The target was a bacterial SAM-dependent methyltransferase, possibly a single domain of the full protein. Its site was a mostly helical surface on which small and hydrophobic residues lay between charged side chains.

Target sequence: MRNIKSVADVLAGRKRDRLSDLGYRLMSGAIKAADLFLNYSAKNFQTLLLQPGQTVIDYGCGPGRYVPMAARAVGPHGKVFAVDIHPLAVAKVNRIIKAKRLVNVEAVQIDGYRTPLEKEIADVIYALEMFHMVKQPGELLQEFARLLKKEGVLLMGDGHQSRDETITKIEDSGALIVFGQTDKYVRCRRA

Starting minibinder, 63 residues: NPIYDELMALLDRVMAGDQEFGEENFQRFVDLFIELGLAAQTSPDSKEGIEGILEALDQALDQ

Structure prediction before any mutation:
Amino acid sequence: MRNIKSVADVLAGRKRDRLSDLGYRLMSGAIKAADLFLNYSAKNFQTLLLQPGQTVIDYGCGPGRYVPMAARAVGPHGKVFAVDIHPLAVAKVNRIIKAKRLVNVEAVQIDGYRTPLEKEIADVIYALEMFHMVKQPGELLQEFARLLKKEGVLLMGDGHQSRDETITKIEDSGALIVFGQTDKYVRCRRA
Amino acid sequence: NPIYDELMALLDRVMAGDQEFGEENFQRFVDLFIELGLAAQTSPDSKEGIEGILEALDQALDQ
Repeated sequence: MRNIKSVADVLAGRKRDRLSDLGYRLMSGAIKAADLFLNYSAKNFQTLLLQPGQTVIDYGCGPGRYVPMAARAVGPHGKVFAVDIHPLAVAKVNRIIKAKRLVNVEAVQIDGYRTPLEKEIADVIYALEMFHMVKQPGELLQEFARLLKKEGVLLMGDGHQSRDETITKIEDSGALIVFGQTDKYVRCRRA
Repeated sequence: NPIYDELMALLDRVMAGDQEFGEENFQRFVDLFIELGLAAQTSPDSKEGIEGILEALDQALDQ
């Protein structure tokens, strides 16, 4: 296997939107640094307004920065599915589950856009930092629509793309309807 | 490894509660960490440094 030679080569990944192992490590370090230097995750998490008893999907969960907060917010009668395509992300979340004894969290590794979960399972799906990297946004949004309960809500962040681009991709899909937004994400319901 | 040493110095400062520590120092940290990552492709010392910084960040966040 050829060695990866640059940051661009490292970040490119070889599957759907998946970062290389080094790219994931660099991204994970940047996220952890933002939390430490700027207290970023706690502030952003509060805007999700998760409620006790909800089933939620942390889509593109990365190093699991929201996982313990989500587990606490949904409580013992709720459930968190932490979903990522990167094996290092899933491994980290599993370590967090064990270390903090989180009985209401399950880490789920996926390989494509389909998630091995039942239709209409989720009250909330949040995908906050990944949408700009998705090569097939229509396919992803159809899967989100499948996973959401009829009254469920998708909270979609822009990542590194414009808000206009985020909304355009969602509206072009026909799978979801944008019904609100904040400075951090758009709110969507099933079409 | 001078990149690793500077990264650890920045971590020590933020852990010490430097109230003036902000976005500029965050950006410097990220820039250096990316530079260490690039060096890790050809340097075992830098590769070990990446894992060390990730562990130090985990430890700092658990406090």

All structures and binding outcomes came from computational models of the complex, and none was measured.

In the starting design, helix 1 of the binder lay against target Leu36 and Phe37. Helix 2 set several phenylalanines along the target stretch from Leu26 to Leu38, and helix 3 added leucine packing and salt bridges to target Arg25, Lys32 and Lys92. Each variant was built from, and compared with, the best design so far, called the incumbent.

The first variant, L54Y with D58T, reduced predicted binding. Binder Leu54 had rested against target Arg25, while Asp58 had formed salt bridges with target Lys32 and Lys92. The variant could not be placed reliably, but threonine lacks the charge to pair with those lysines, which may have contributed.

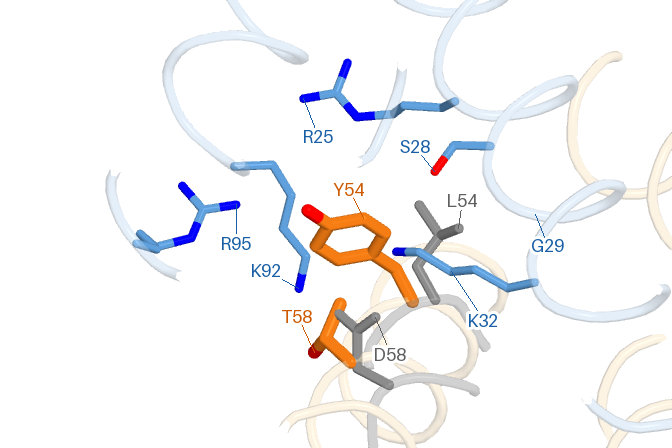
L54Y and D58T are overlaid on the incumbent's pose near target Arg25, Lys32 and Lys92, with old side chains gray, new ones orange and target residues blue. Each close-up shows one of several predicted models, with close polar atoms joined by dashes; the description keeps to bonds found in a majority of the models.

With F21A and L57K, the binder was predicted to bind more weakly. Its Phe21 had contacted target Phe37, and its Leu57 had covered target Gly29, Lys32 and Ala33. No dependable pose emerged. Removing an aromatic contact and bringing a positive charge beside target Lys32 were both plausible costs.

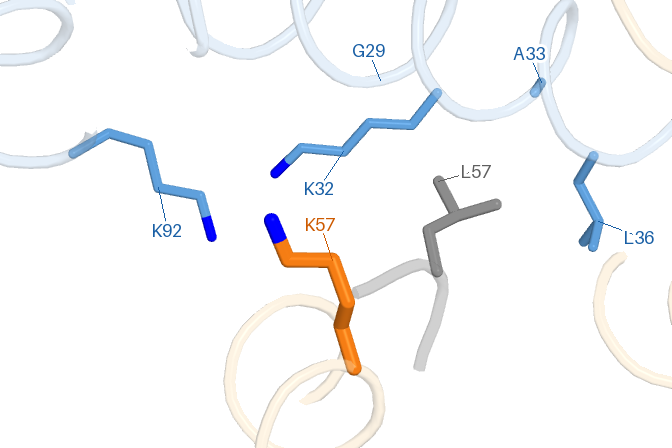
L57K is overlaid on the incumbent's pose near target Gly29, Lys32 and Ala33.

L10M with I50F greatly improved predicted binding. Binder Leu10, in helix 1, had only grazed target Phe37, whereas methionine packed against it. In helix 3, Ile50 had scarcely reached target Arg25 and Leu26, whereas phenylalanine lay against target Leu22 and Leu26. The longer hydrophobic side chains probably filled gaps at both ends of the site, although their separate shares were unknown. Binder Phe21 and Leu54 lost their packing against target Phe37 and Arg25, respectively. This variant became the incumbent.

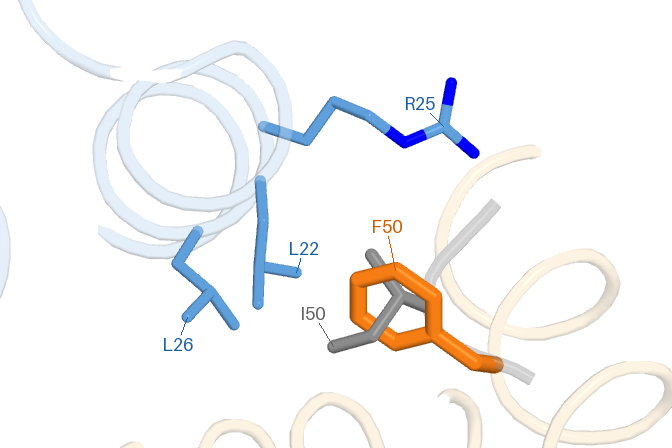
I50F is shown with target Leu22, Arg25 and Leu26.

Combining D58H and L61F reduced predicted binding sharply. In helix 3, Asp58 had paired with target Lys32, and Leu61 had contacted target Lys32 and Leu36. The new arrangement was uncertain, but a largely neutral histidine would be a poor substitute in a salt bridge.

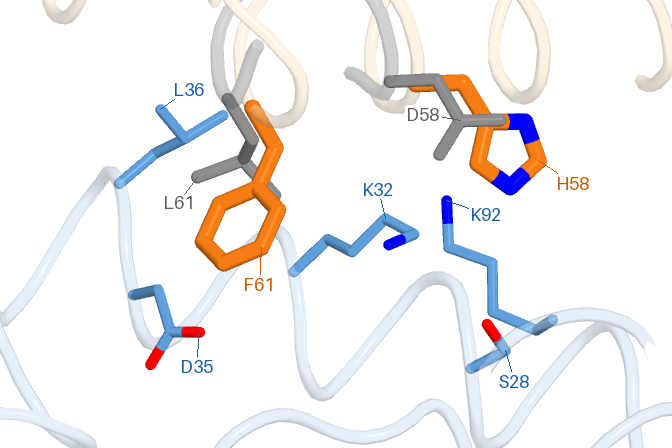
D58H and L61F are shown with target Lys32, Asp35, Leu36 and Lys92.

The variant carrying L38M and L54K was predicted to bind much more weakly. Binder Leu38 and Leu54 had made only marginal contact with target Leu22 and Arg25, so lost packing explained little. Repulsion between the new lysine and target Arg25 was possible, though there was no reliable pose to confirm it.

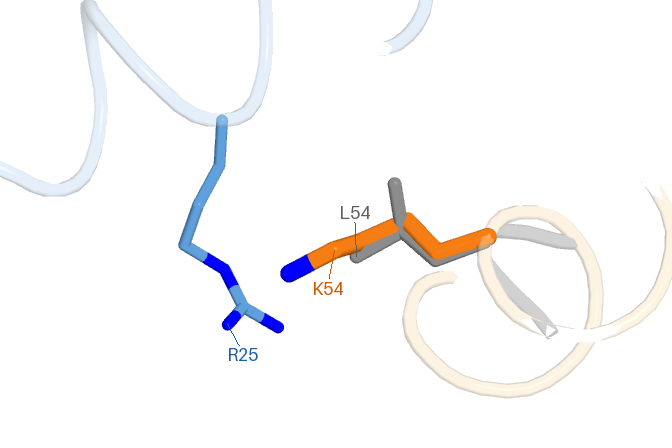
L54K is overlaid on the incumbent's pose beside target Arg25.

L11A with F50Y greatly reduced predicted binding and left the pose unresolved. Binder Leu11 had only brushed target Leu36 and Phe37, while Phe50 had sat against target Leu22 and Leu26. A tyrosine hydroxyl may have been costly to bury beside those leucines, and alanine offered less hydrophobic surface on helix 1.

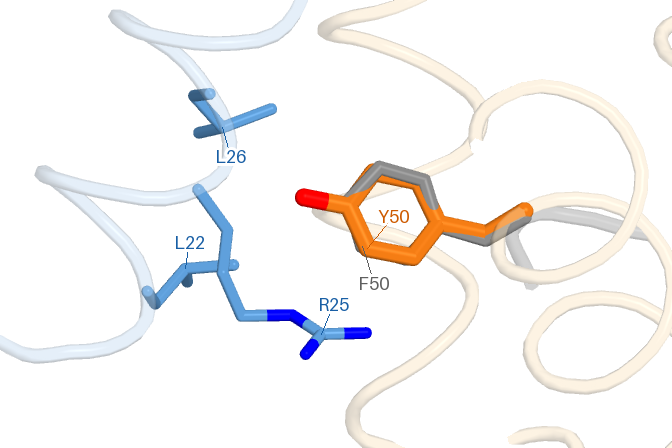
F50Y is overlaid on the incumbent's pose near target Leu22, Arg25 and Leu26.

F29Y and Q41Y together left predicted binding essentially unchanged. In helix 2, Tyr29 kept the contacts of phenylalanine with target Ala33 and Phe37, suggesting room for a hydroxyl there. Binder Tyr41 lost the glutamine's contact with target Leu22, and binder Val14 and Leu57 no longer packed against target Leu36 and Ala33, respectively. The mutations were not retained.

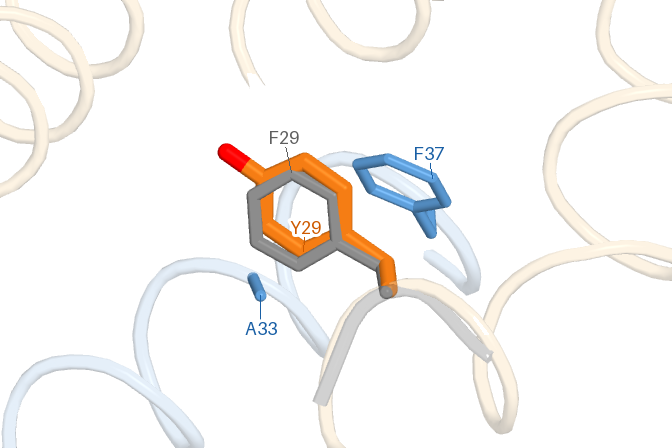
F29Y is shown with target Ala33 and Phe37.

For Q27L with L61F, predicted binding was about the same, and the incumbent stood. Binder position 27 made no persistent target contact with either side chain. At position 61, phenylalanine kept the contact with target Lys32 and exchanged target Leu36 for Arg65 and Lys92, while binder Asp62 gained a salt bridge to that Lys92. This tolerance pointed to D58H as the likelier cause of the loss when it accompanied L61F.

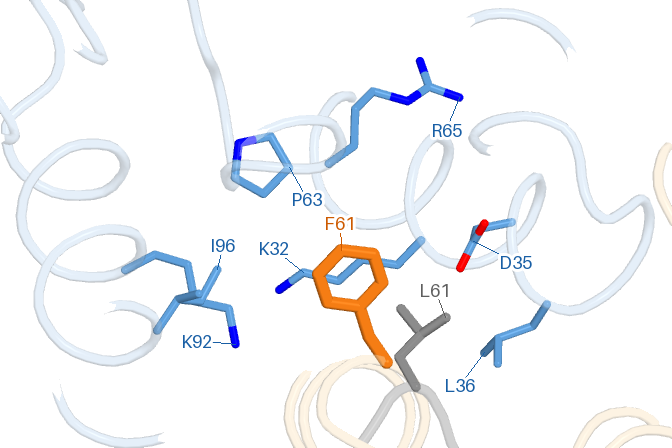
L61F is shown with target Lys32, Leu36, Arg65 and Lys92.

G22I with F50I strongly reduced predicted binding. Binder Gly22 had lain just within reach of target Phe37 and Leu38, where a branched side chain might cause crowding. Restoring Ile50 presumably gave up the ring's packing against target Leu22 and Leu26. With no trustworthy pose, both explanations remained inferences.

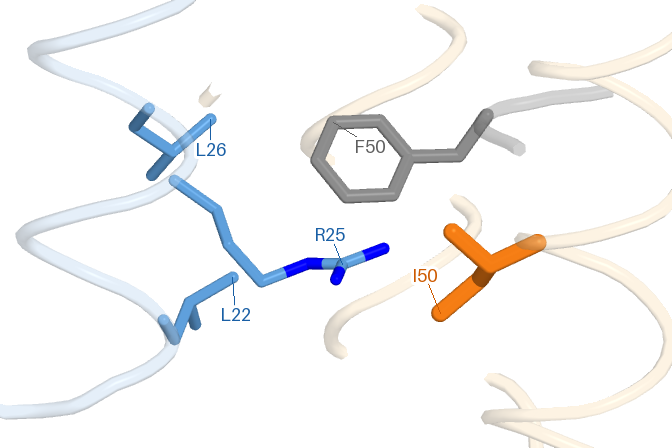
F50I is overlaid on the incumbent's pose near target Leu22, Arg25 and Leu26.

A binder with V14W and F29I was predicted to bind far more weakly and could not be positioned with confidence. Its Val14 had contacted target Leu36 and Phe37, and its Phe29 had contacted target Ala33 and Phe37. Tryptophan may have overfilled the first space while isoleucine underfilled the second.

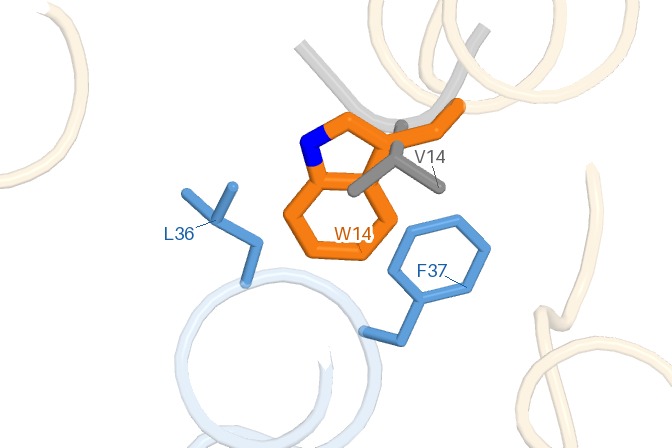
V14W is overlaid on the incumbent's pose near target Leu36 and Phe37.

M10R with F29Y reduced predicted binding severely. Both original binder residues had packed against target Phe37, and the variant had no well-defined pose. Since Tyr29 had been tolerated earlier, the likelier cause was the charged arginine entering this hydrophobic cluster.

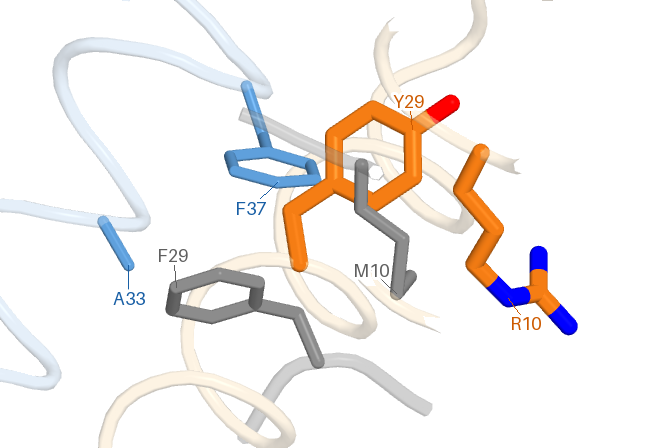
M10R and F29Y are overlaid on the incumbent's pose near target Ala33 and Phe37.

When N25L was paired with F33V, predicted binding was much reduced. Binder Asn25 had only skimmed target Phe37, but Phe33 had covered target Leu26 and Gly29. Glycine leaves a hollow on a helix surface that a ring can occupy, and valine was probably too short to do so, although its placement was uncertain.

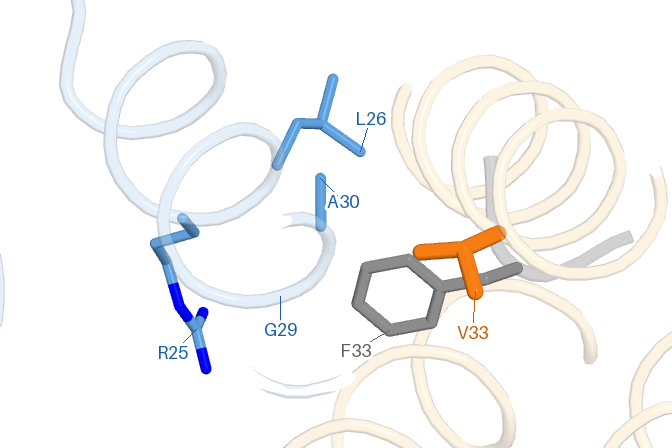
F33V is shown with target Leu26, Gly29 and Ala30.

The related pair N25F and F33I also greatly reduced predicted binding and gave no reliable pose. Isoleucine, though larger than valine, apparently could not replace the flat ring over target Leu26 and Gly29. Both variants also put a hydrophobic residue at binder position 25, so neither isolated the role of Phe33.

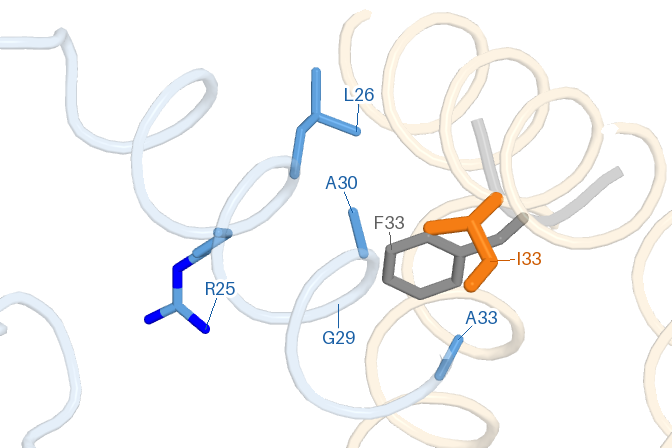
F33I is shown with target Leu26, Gly29, Ala30 and Ala33.

E23L with G37W was predicted to bind more weakly. Binder Gly37 had hardly met the target, whereas tryptophan contacted target Leu22, Gly23 and Leu26 and hydrogen-bonded to the Leu22 backbone. Binder Leu54 and Asp58 also gained packing against target Arg25 and Lys32. However, binder Leu23 only grazed target Leu38, against which glutamate had packed, and Met10 lost its contact with target Phe37. The losses at that end may have outweighed the gains.

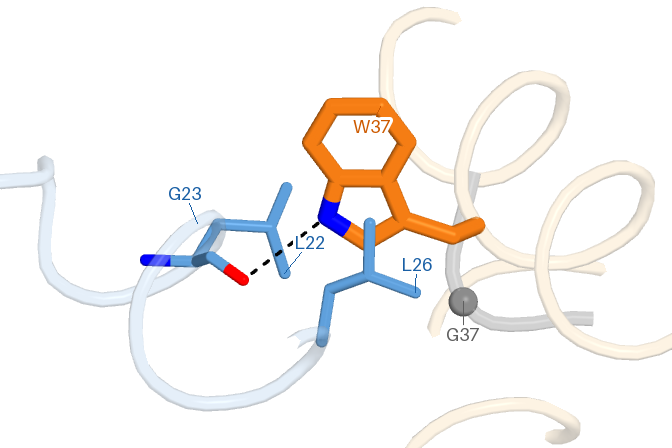
G37W is shown with target Leu22, Gly23 and Leu26.

Introducing F33D and F50E caused a large reduction in predicted binding. The two binder rings had together covered target Leu22, Leu26 and Gly29. No credible pose was obtained, consistent with the cost of removing that packing and burying carboxylates against a nonpolar patch.

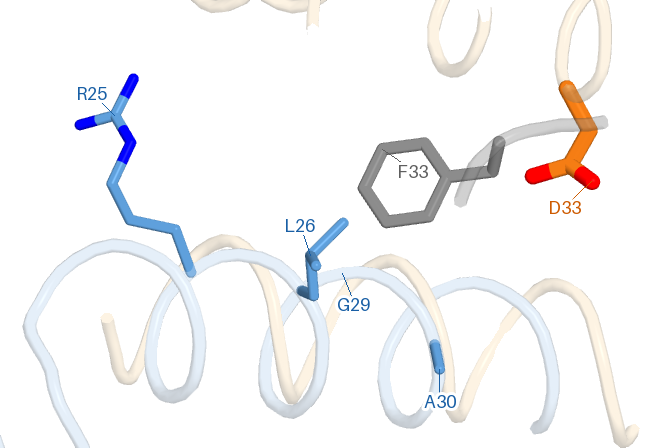
F33D is overlaid on the incumbent's pose near target Leu26, Gly29 and Ala30.

G22I with Q41F reduced predicted binding. Binder Ile22 packed against target Phe37, Phe41 kept the glutamine's contact with target Leu22, and Asp58 gained packing against target Lys32. Binder Met10, however, lost its hold on target Phe37, suggesting that the bulky isoleucine made its contact at the methionine's expense.

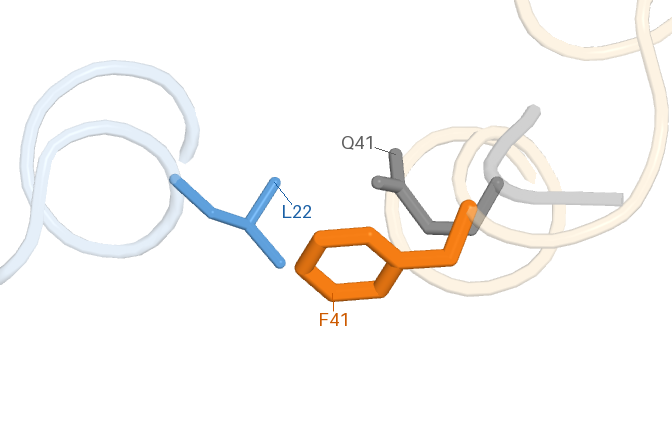
Q41F is shown with target Leu22.

With L11I and G22A, the binder was predicted to bind much more tightly. Both positions had been on the fringe of the interface, but Ile11 now packed against target Leu36 and Ala22 against target Phe37. Binder Met10 kept its contact, so a methyl group at position 22 may have fitted where isoleucine was too large, though neither mutation was tested alone. Binder Asp58 gained packing against target Lys32, while Phe50 lost its contact with target Leu22. Both mutations were carried into the new incumbent.

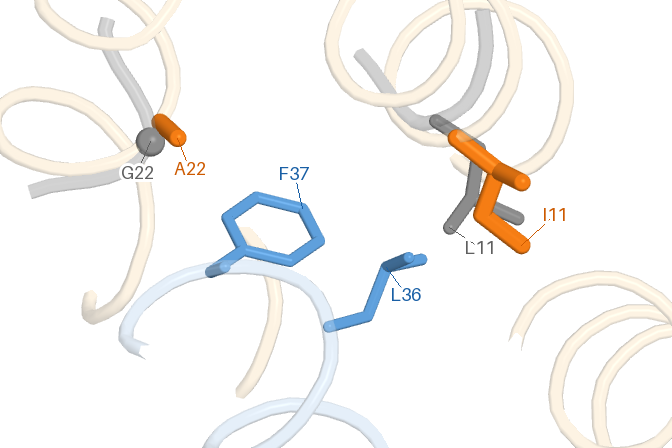
L11I and G22A are shown with target Leu36 and Phe37.

F26M with L54E improved predicted binding, and both were retained. Binder Met26 kept the phenylalanine's contacts with target Ala34, Phe37 and Leu38, but not Ala33. Binder Glu54 replaced a loosely engaged leucine and formed a salt bridge with target Arg25, taking over from binder Glu51. Elsewhere, binder Glu23 and Val30 gained contacts with target Leu38 and Ala30, and Asp58 lost its packing against target Lys32. A better-placed charge or the more flexible methionine could have explained the gain.

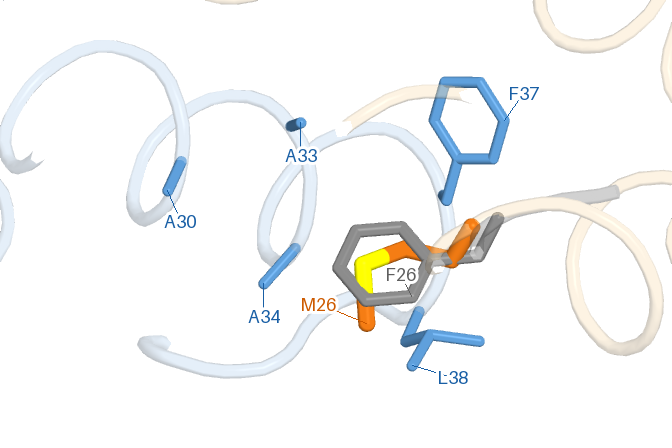
F26M is shown with target Ala33, Ala34, Phe37 and Leu38.

This last variant was the best overall, carrying L10M, L11I, G22A, F26M, I50F and L54E. Its interface was modelled with confidence, and it was predicted to bind far more tightly than the starting design.

Final sequence: NPIYDELMAMIDRVMAGDQEFAEENMQRFVDLFIELGLAAQTSPDSKEGFEGIEEALDQALDQ

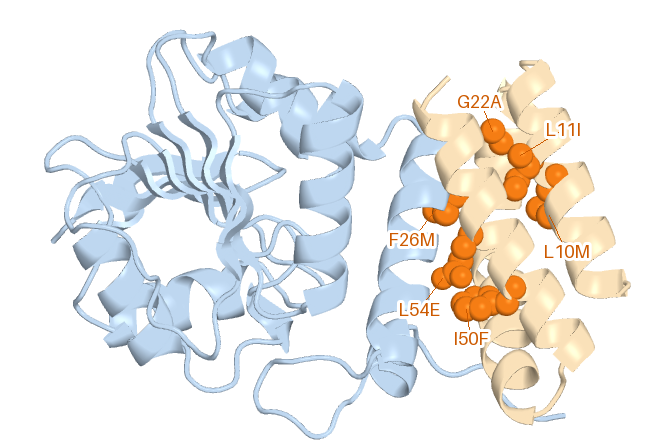
The final complex is shown with the target pale blue, the binder pale orange and side chains that differ from the start as orange spheres.

Overall, the predictions favored closely fitted hydrophobic side chains around target Leu36 and Phe37, supplied by binder Met10, Ile11, Val14, Met26, Ala60 and Leu61, a small Ala22 and an aromatic residue at position 29. They also favored binder Phe33 and Phe50 against target Leu26, and Leu57 over target Gly29 and Lys32. Acidic residues at binder positions 54 and 58 complemented target Arg25, Lys32 and Lys92.

Because mutations came in pairs, the changes to avoid were inferred. In the binder, they were charges at positions 10, 33, 50 and 57, replacement of either Phe33 or Phe50, bulky residues at 14 and 22, lysine at 54 and loss of the acid at 58. Added contacts elsewhere did not improve predicted binding when binder Met10 lost its contact with target Phe37.